Our starting design is a 125-residue nanobody set against a bacterial RNA polymerase sigma-70 region 2 domain-containing protein. All structures and binding effects here are computed predictions, and experiments might show something different.

Target: MKIPLNMGASSNTSGRAAQNKALERDLAAVKKGDWTAKNNLAKSFANLLRSLAEKRSQDPTTINTLVEAGKEGLYTAAAKFKLDQGAERFHVFALDFVEKAMDNKGKGGFFAWLFRR

Starting design: QLQLQESGPGLVKPSETLSLTCTVSGGSVSNGYYVWGWIRQPPGKGLEWIGHILAGRRTFYNPSLENRVTISVDTSKNQFSLKLSSVTAADTAVYYCARSSHPDSAFDPDLYDDRGQGTLVTVSS

The two are predicted to dock like this:
């Protein structure tokens, strides 16, 4: 049974602040190579990653490969993102990195190599 | 204070294009922090995600509607719009425009942060 709730109503600013603080912590830890933080970041973007991959292919195996490429793009974005810009701006900053990583997957990660620095 | 207001025809003939506009006040559609989406609720059913636009430039559509849906933004009027082509009676629903602060949550129609009052669109001869 699905209950239509007011979850995510405009008045829930404390939950959003906690989400931003957790994102800030994970972004800082990803810069240090923390595996748990990388997994947390990827989980926080799982629907977005899959949707972007599905724009590029209908084949389930290819979609999974593109999702993994997108995760690498996400980690590259985290490494380059300046936290003083506010963690909440990360998802817009990360879009180009994720999509470039997916677009160039067939080139053996060439574009990921170019954006590493 | 953010306000989202849907506008458009309440009656659309089968095979025509349903066209709705969401007017935003108390906020800006060009704000890249937010995701701007359309959801609907058919009579007696749950909420269904139609699509959204992220960062003013990336559109995402429900695969079941993908070839019939266009979402666009008009920053000069502070509006974003829905077009749904080739409508049938199955497209009769209350349509809502909505805003989310988290792009991953915007794929779930139950998780939008803010939503308009909704407008009933009936598809009928």
């Amino acid at each position: 049974m699905k209950i239509p709730l007011n979850m995510g109503a405009s008045s829930n600013t404390s939950g959003r602040a906690a989400q931003n603080k957790a994102l800030e912590r994970d972004l800082a830890a990803v810069k240090k190579g923390d595996w748990t933080a990388k997994n947390n970041l990827a989980k926080s973007f799982a629907n977005l990653l899959r949707s972007l991959a599905e724009k590029r292919s209908q084949d389930p195996t290819t979609i999974n490969t593109l999702v993994e490429a997108g995760k690498e793009g996400l980690y590259t974005a985290a490494a380059k993102f300046k936290l003083d810009q506010g963690a909440e701006r990360f998802h817009v900053f990360a879009l180009d990195f994720v999509e470039k990583a997916m677009d160039n997957k067939g080139k053996g990660g060439f574009f990921a190599w170019l954006f590493r620095r | 204070q953010l306000q989202l207001q849907e506008s458009g025809p309440g009656l659309v003939k089968p095979s025509e294009t349903l066209s709705l506009t969401c007017t935003v006040s108390g906020g800006s559609v060009s704000n890249g922090y937010y995701v701007w989406g359309w959801i609907r609720q058919p009579p007696g059913k749950g909420l269904e995600w139609i699509g959204h636009i992220l960062a003013g430039r990336r559109t995402f559509y429900n695969p079941s509607l993908e070839n019939r849906v266009t979402i666009s933004v008009d920053t000069s009027k502070n509006q974003f719009s829905l077009k749904l082509s080739s409508v049938t009676a199955a497209d009769t629903a209350v349509y809502y425009c909505a805003r989310s602060s988290h792009p991953d949550s915007a794929f779930d129609p139950d998780l939008y942060d803010d939503r308009g009052q909704g407008t009933l669109v009936t598809v009928s001869s």

Residues are numbered sequentially along each chain, not by an antibody scheme. The binder's CDR1 loop reaches target Glu88 and His91, while CDR2 lies across the helical surface bearing target Leu48, Leu52 and Leu95. CDR3 meets target Arg16 and the stretch from Ser44 to Ser51.

Binder Arg58, in CDR2, forms a salt bridge with target Glu99. Which label fits Arg58Tyr: beneficial, detrimental or neutral?

Result: Beneficial, by a large predicted margin, and this candidate becomes the current lead. The tyrosine rests against target Leu95 and Glu99 and hydrogen-bonds to Asp96. The pose shifts, moving binder Leu54 onto target Val92. Covering nonpolar surface with a ring may be worth more here than the salt bridge.

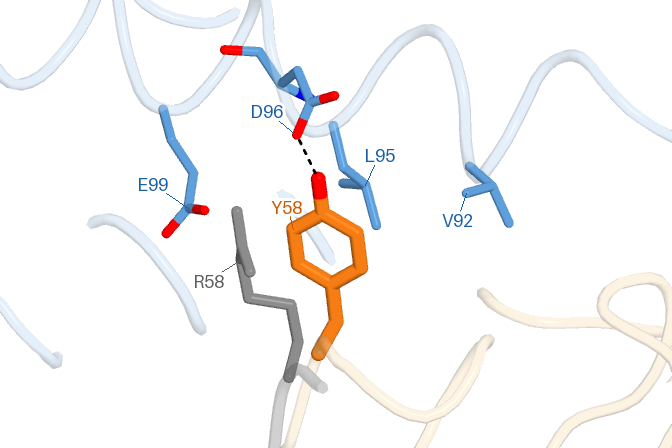
Arg58Tyr, with the old side chain gray, the new one orange, and target Val92, Leu95, Asp96 and Glu99 blue. In every panel, a dashed line is a polar contact in that particular model; the text goes by what most predictions agree on, which may be fewer bonds.

Binder Ser105, in CDR3, has no stable partner on the target. Does Ser105Thr raise binding?

Result: It doesn't; predicted binding is flat, and the lead stands. Threonine finds no partner either, and its extra methyl group seems to be tolerated.

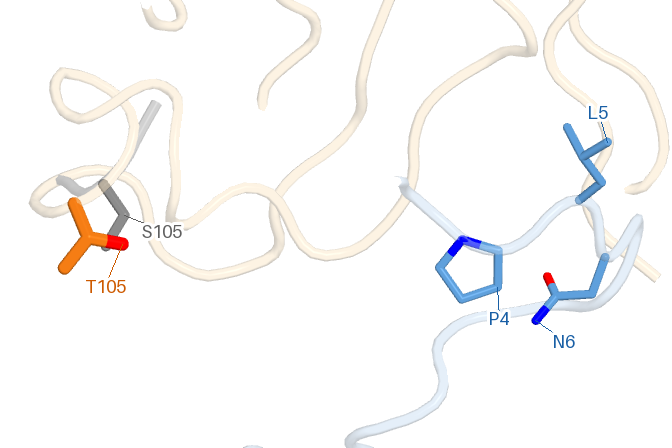
Ser105Thr, with target Pro4, Leu5 and Asn6.

What would you expect from Ser105Val, at that same unengaged serine?

Result: Expect much weaker binding, likely. No reliable pose emerges, so contacts cannot explain the drop. Since valine is shaped like threonine, lost polarity is a likelier cause than bulk.

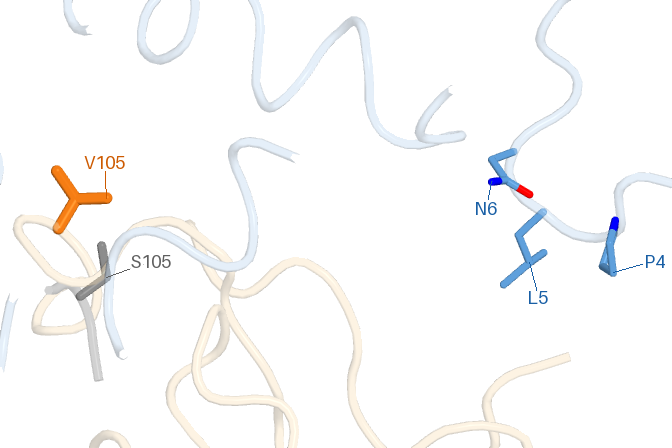
Ser105Val, with target Pro4, Leu5 and Asn6.

Binder Asp104, in CDR3, nestles against target Ser44 and Phe45 and hydrogen-bonds to the backbone of Ala46, Asn47 and Leu48, as well as the Asn47 side chain. Is Asp104Ser beneficial, detrimental or neutral?

Result: Detrimental, heavily so in the prediction, with no dependable placement of the binder. A carboxylate can cap exposed backbone NH groups in a helical turn, and serine is probably too short to do so here.

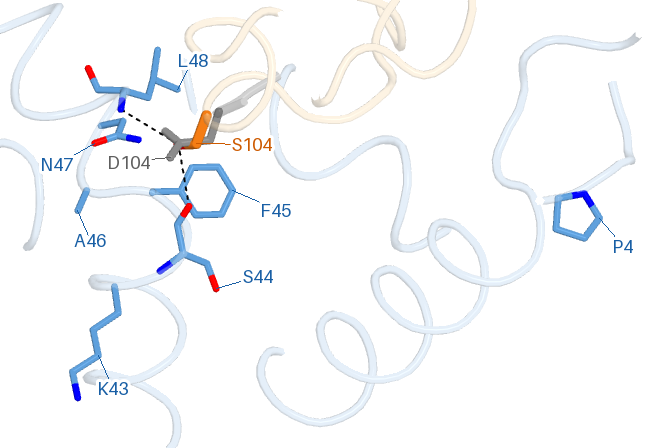
Asp104Ser, with target Pro4 and Lys43 through Leu48.

Binder Gly32, in CDR1, only grazes target Val92. Does Gly32Lys raise binding?

Result: It does, as modelled, and this candidate is now the current lead. Lysine lies against Val92, and the pose shifts so that binder Tyr33 also meets that valine and hydrogen-bonds through its backbone to target His91. The gain plausibly comes from lysine's hydrocarbon stem and the reseated loop, as no salt bridge appears.

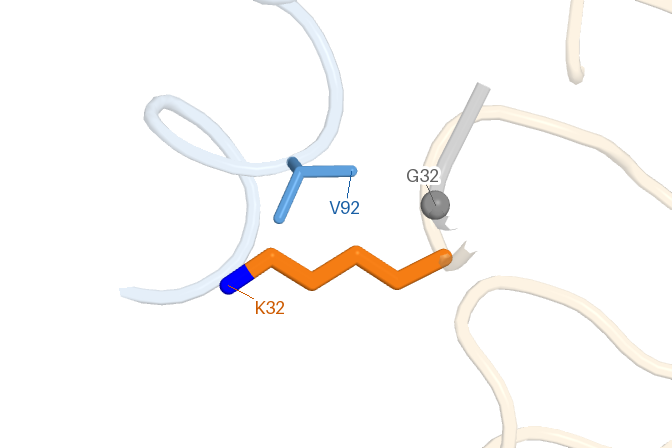
Gly32Lys, with target Val92.

Binder Asp104 still holds the target backbone from Ala46 to Leu48. What would you expect from Asp104Trp?

Result: Expect far weaker binding, probably. The complex has no convincing arrangement. A bulky indole cannot accept hydrogen bonds as aspartate does, and it may crowd the site too.

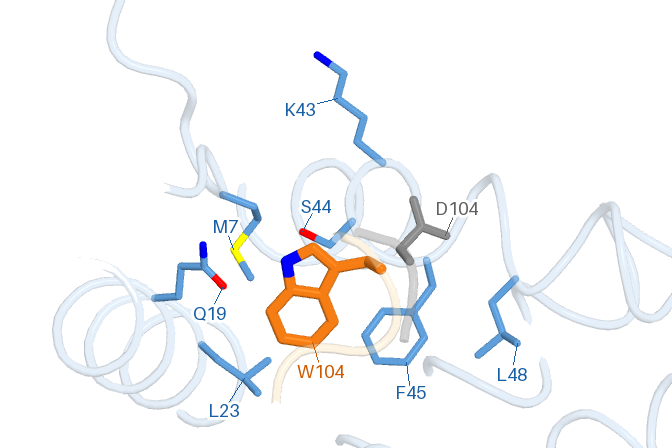
Asp104Trp, with target residues including Gln19, Leu23, Ser44 and Phe45.

Binder Asp110, in CDR3, makes no lasting contact with the target. Would you call Asp110Asn beneficial, detrimental or neutral?

Result: Neutral, by prediction, so the lead keeps its aspartate. Asparagine also stays clear of the target, which suggests that this charge matters little.

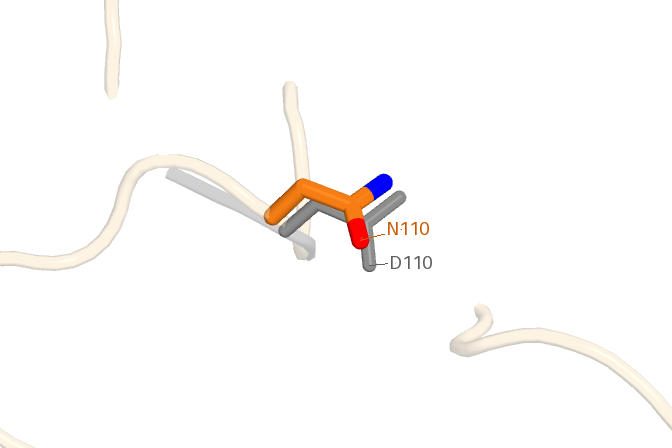
Asp110Asn, with no target residue near enough to draw.

In the current lead, binder Ser105 now hydrogen-bonds to target Gln19. Does Ser105Asp raise binding?

Result: It does; predicted binding improves, and the change is carried forward. Aspartate keeps the bond to Gln19 and adds salt bridges to target Lys2 and Arg16. Binder Ser100 and the backbone of Leu111 also gain hydrogen bonds to that arginine. A negative charge seems well matched to this basic patch, consistent with valine's poor showing.

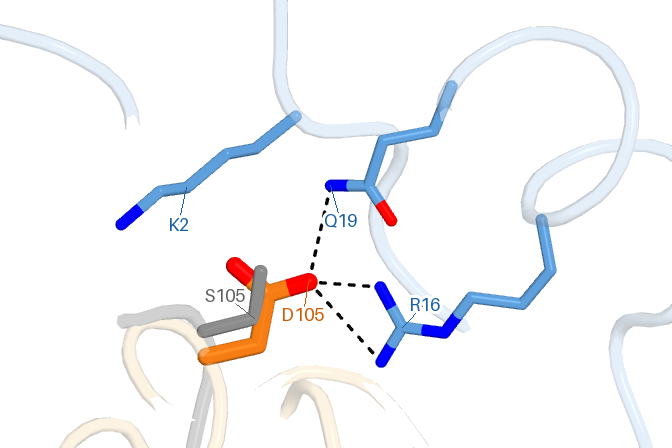
Ser105Asp, with target Lys2, Arg16 and Gln19.

Binder Asp104 now has a salt bridge to target Lys2 alongside its hydrogen bonds. What would you expect from Asp104Tyr?

Result: Expect much weaker binding, likely. In a shifted pose, tyrosine touches target Gln19, Leu23, Ser44, Phe45 and His91, but aspartate's hydrogen bonds and salt bridge are gone. Broader packing apparently cannot replace them.

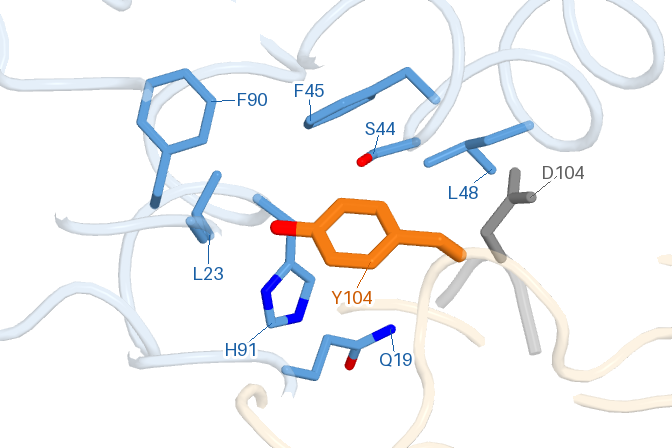
Asp104Tyr, with target residues including Gln19, Leu23, Phe45 and His91.

Binder Phe107, in CDR3, covers target Asn47, Leu48 and Ser51. Which label suits Phe107Ala: beneficial, detrimental or neutral?

Result: Detrimental, with a large predicted loss and no trustworthy pose. A lone methyl group presumably leaves bare the helical surface that the ring buries.

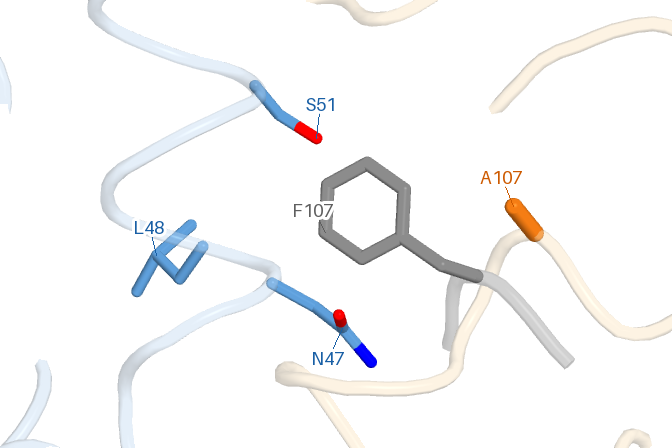
Phe107Ala, with target Asn47, Leu48 and Ser51.

Binder Pro103, in CDR3, sits among target Phe45, Leu48 and His91. Does Pro103Asn raise binding?

Result: It doesn't; it sharply lowers computed binding. Asparagine touches His91 and hydrogen-bonds to its backbone, but leaves Phe45 and Leu48, while binder Lys32, Tyr33 and Leu54 lose contacts too. Proline probably provides both a nonpolar fit and a restraint on the loop's shape.

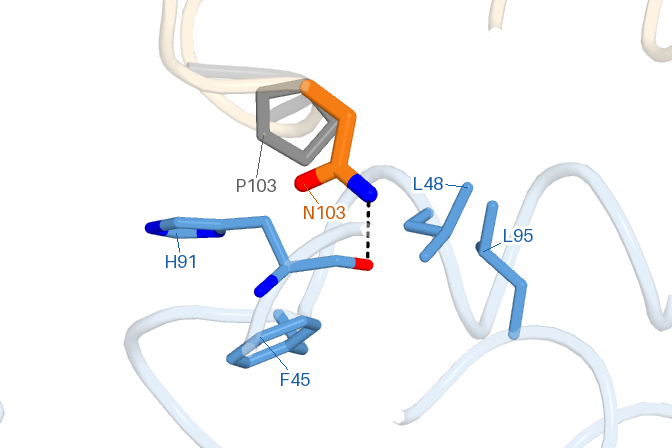
Pro103Asn, with target Phe45, Leu48, His91 and Leu95.

Return to binder Asp104, paired with target Lys2 and the backbone around Asn47. What would you expect from Asp104Arg?

Result: Expect far weaker binding, probably, with no well-defined pose. Arginine is long, positive and a hydrogen-bond donor, so it likely suits neither the backbone NH groups nor the nearby lysine.

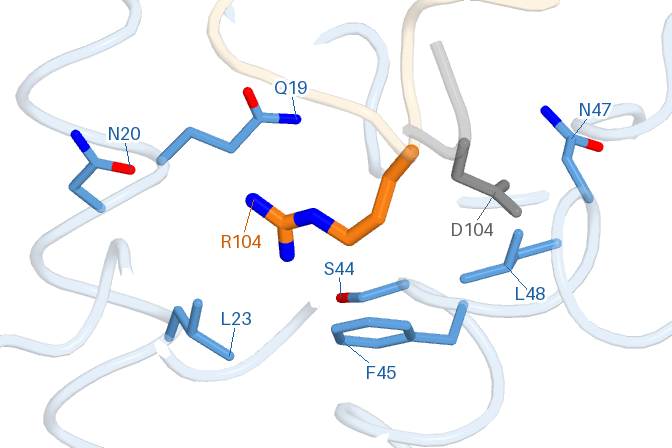
Asp104Arg, with target residues including Ser44, Phe45, Asn47 and Leu48.

Consider again binder Phe107, lying over target Asn47, Leu48 and Ser51. Is Phe107Trp beneficial, detrimental or neutral?

Result: Neutral, as predicted binding goes, and phenylalanine stays. Tryptophan covers the same residues and adds a hydrogen bond to Ser51, while binder Tyr33, Leu54 and Ser101 give up contacts. These effects may cancel, and either aromatic ring seems to cover the patch adequately.

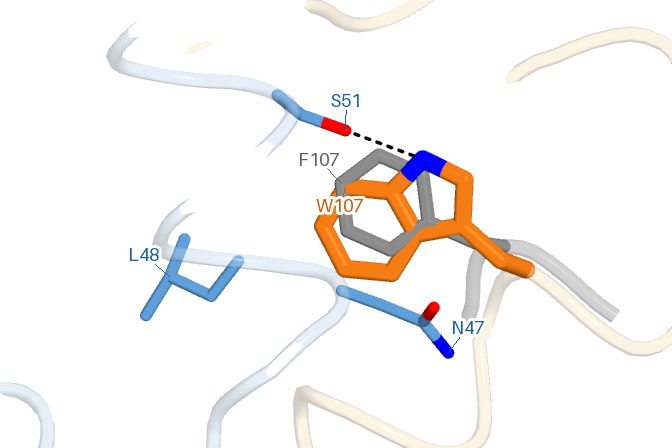
Phe107Trp, with target Asn47, Leu48 and Ser51.

Binder Asp104, still bonded to target Lys2 and Ala46 through Leu48, has Asp105 as its neighbour in the current lead. Does Asp104Ser raise binding in this setting?

Result: It doesn't; predicted binding again falls steeply. Serine touches target Phe45 and hydrogen-bonds to His91, and binder His102 gains bonds to target Arg16 and Asn20, but the grip on the backbone is lost. It appears that an acid next door is no substitute for one in exactly this place.

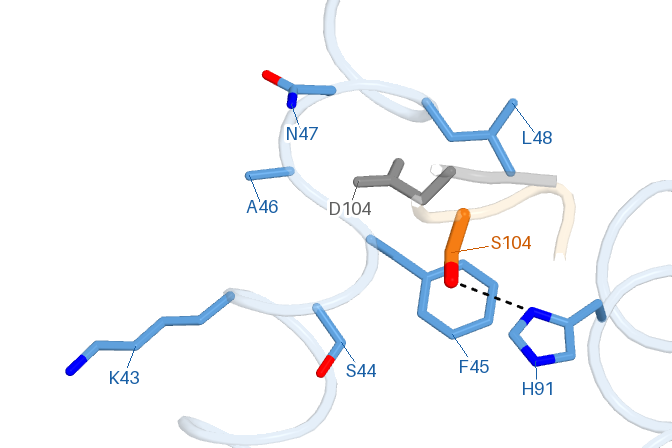
Asp104Ser, with target Lys43 through Leu48 and His91.

Binder Tyr33, in CDR1, leans on target Arg89 and Val92, and its backbone bonds to His91. What would you expect from Tyr33Asp?

Result: Expect weaker binding, likely, so tyrosine stays. Aspartate forms a salt bridge with Arg89 but sits near the like charge of target Glu88, and it loses the contacts with Val92 and His91. Repulsion and lost packing probably outweigh the new pairing.

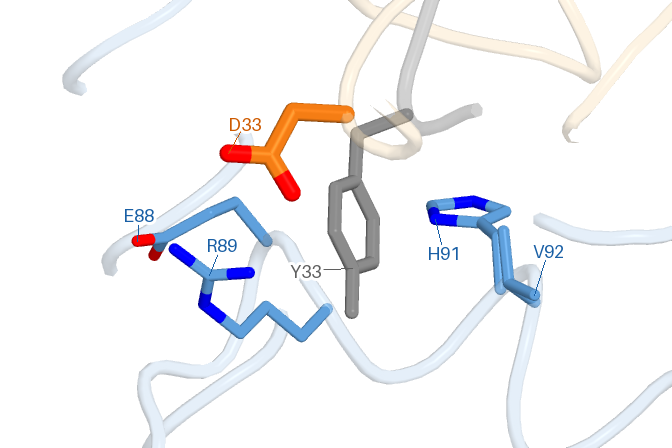
Tyr33Asp, with target Glu88, Arg89, His91 and Val92.

The best candidate overall carries Gly32Lys, Arg58Tyr and Ser105Asp. It is predicted to bind far better than the starting design, through a confidently modelled interface.

Final design: QLQLQESGPGLVKPSETLSLTCTVSGGSVSNKYYVWGWIRQPPGKGLEWIGHILAGRYTFYNPSLENRVTISVDTSKNQFSLKLSSVTAADTAVYYCARSSHPDDAFDPDLYDDRGQGTLVTVSS

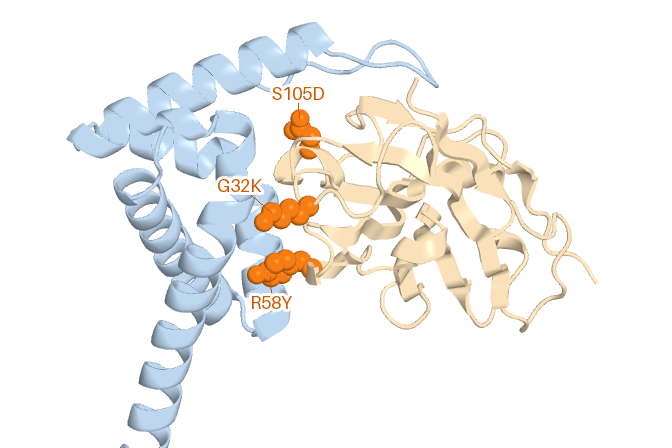
The whole final complex, with the target pale blue, the binder pale orange, and the side chains of Lys32, Tyr58 and Asp105 as orange spheres.

So what does this target want from a binder? Above all, the predictions favor aspartate at binder position 104, holding the target backbone from Ala46 to Leu48. Around it, they favor proline at 103 and an aromatic ring at 107, both against target Leu48, and an acid at 105 facing target Lys2 and Arg16. In the other loops, they prefer side chains that cover surface: binder Tyr58 over target Leu95, and binder Lys32 and Tyr33 over target Val92.

The predictions argue against serine, aromatics or arginine at binder position 104, asparagine at 103, nonpolar valine at 105, removal of the ring at 107, and an acid at 33 beside target Glu88. They tend to reward a new polar contact when the existing packing and backbone hydrogen bonds largely survive it.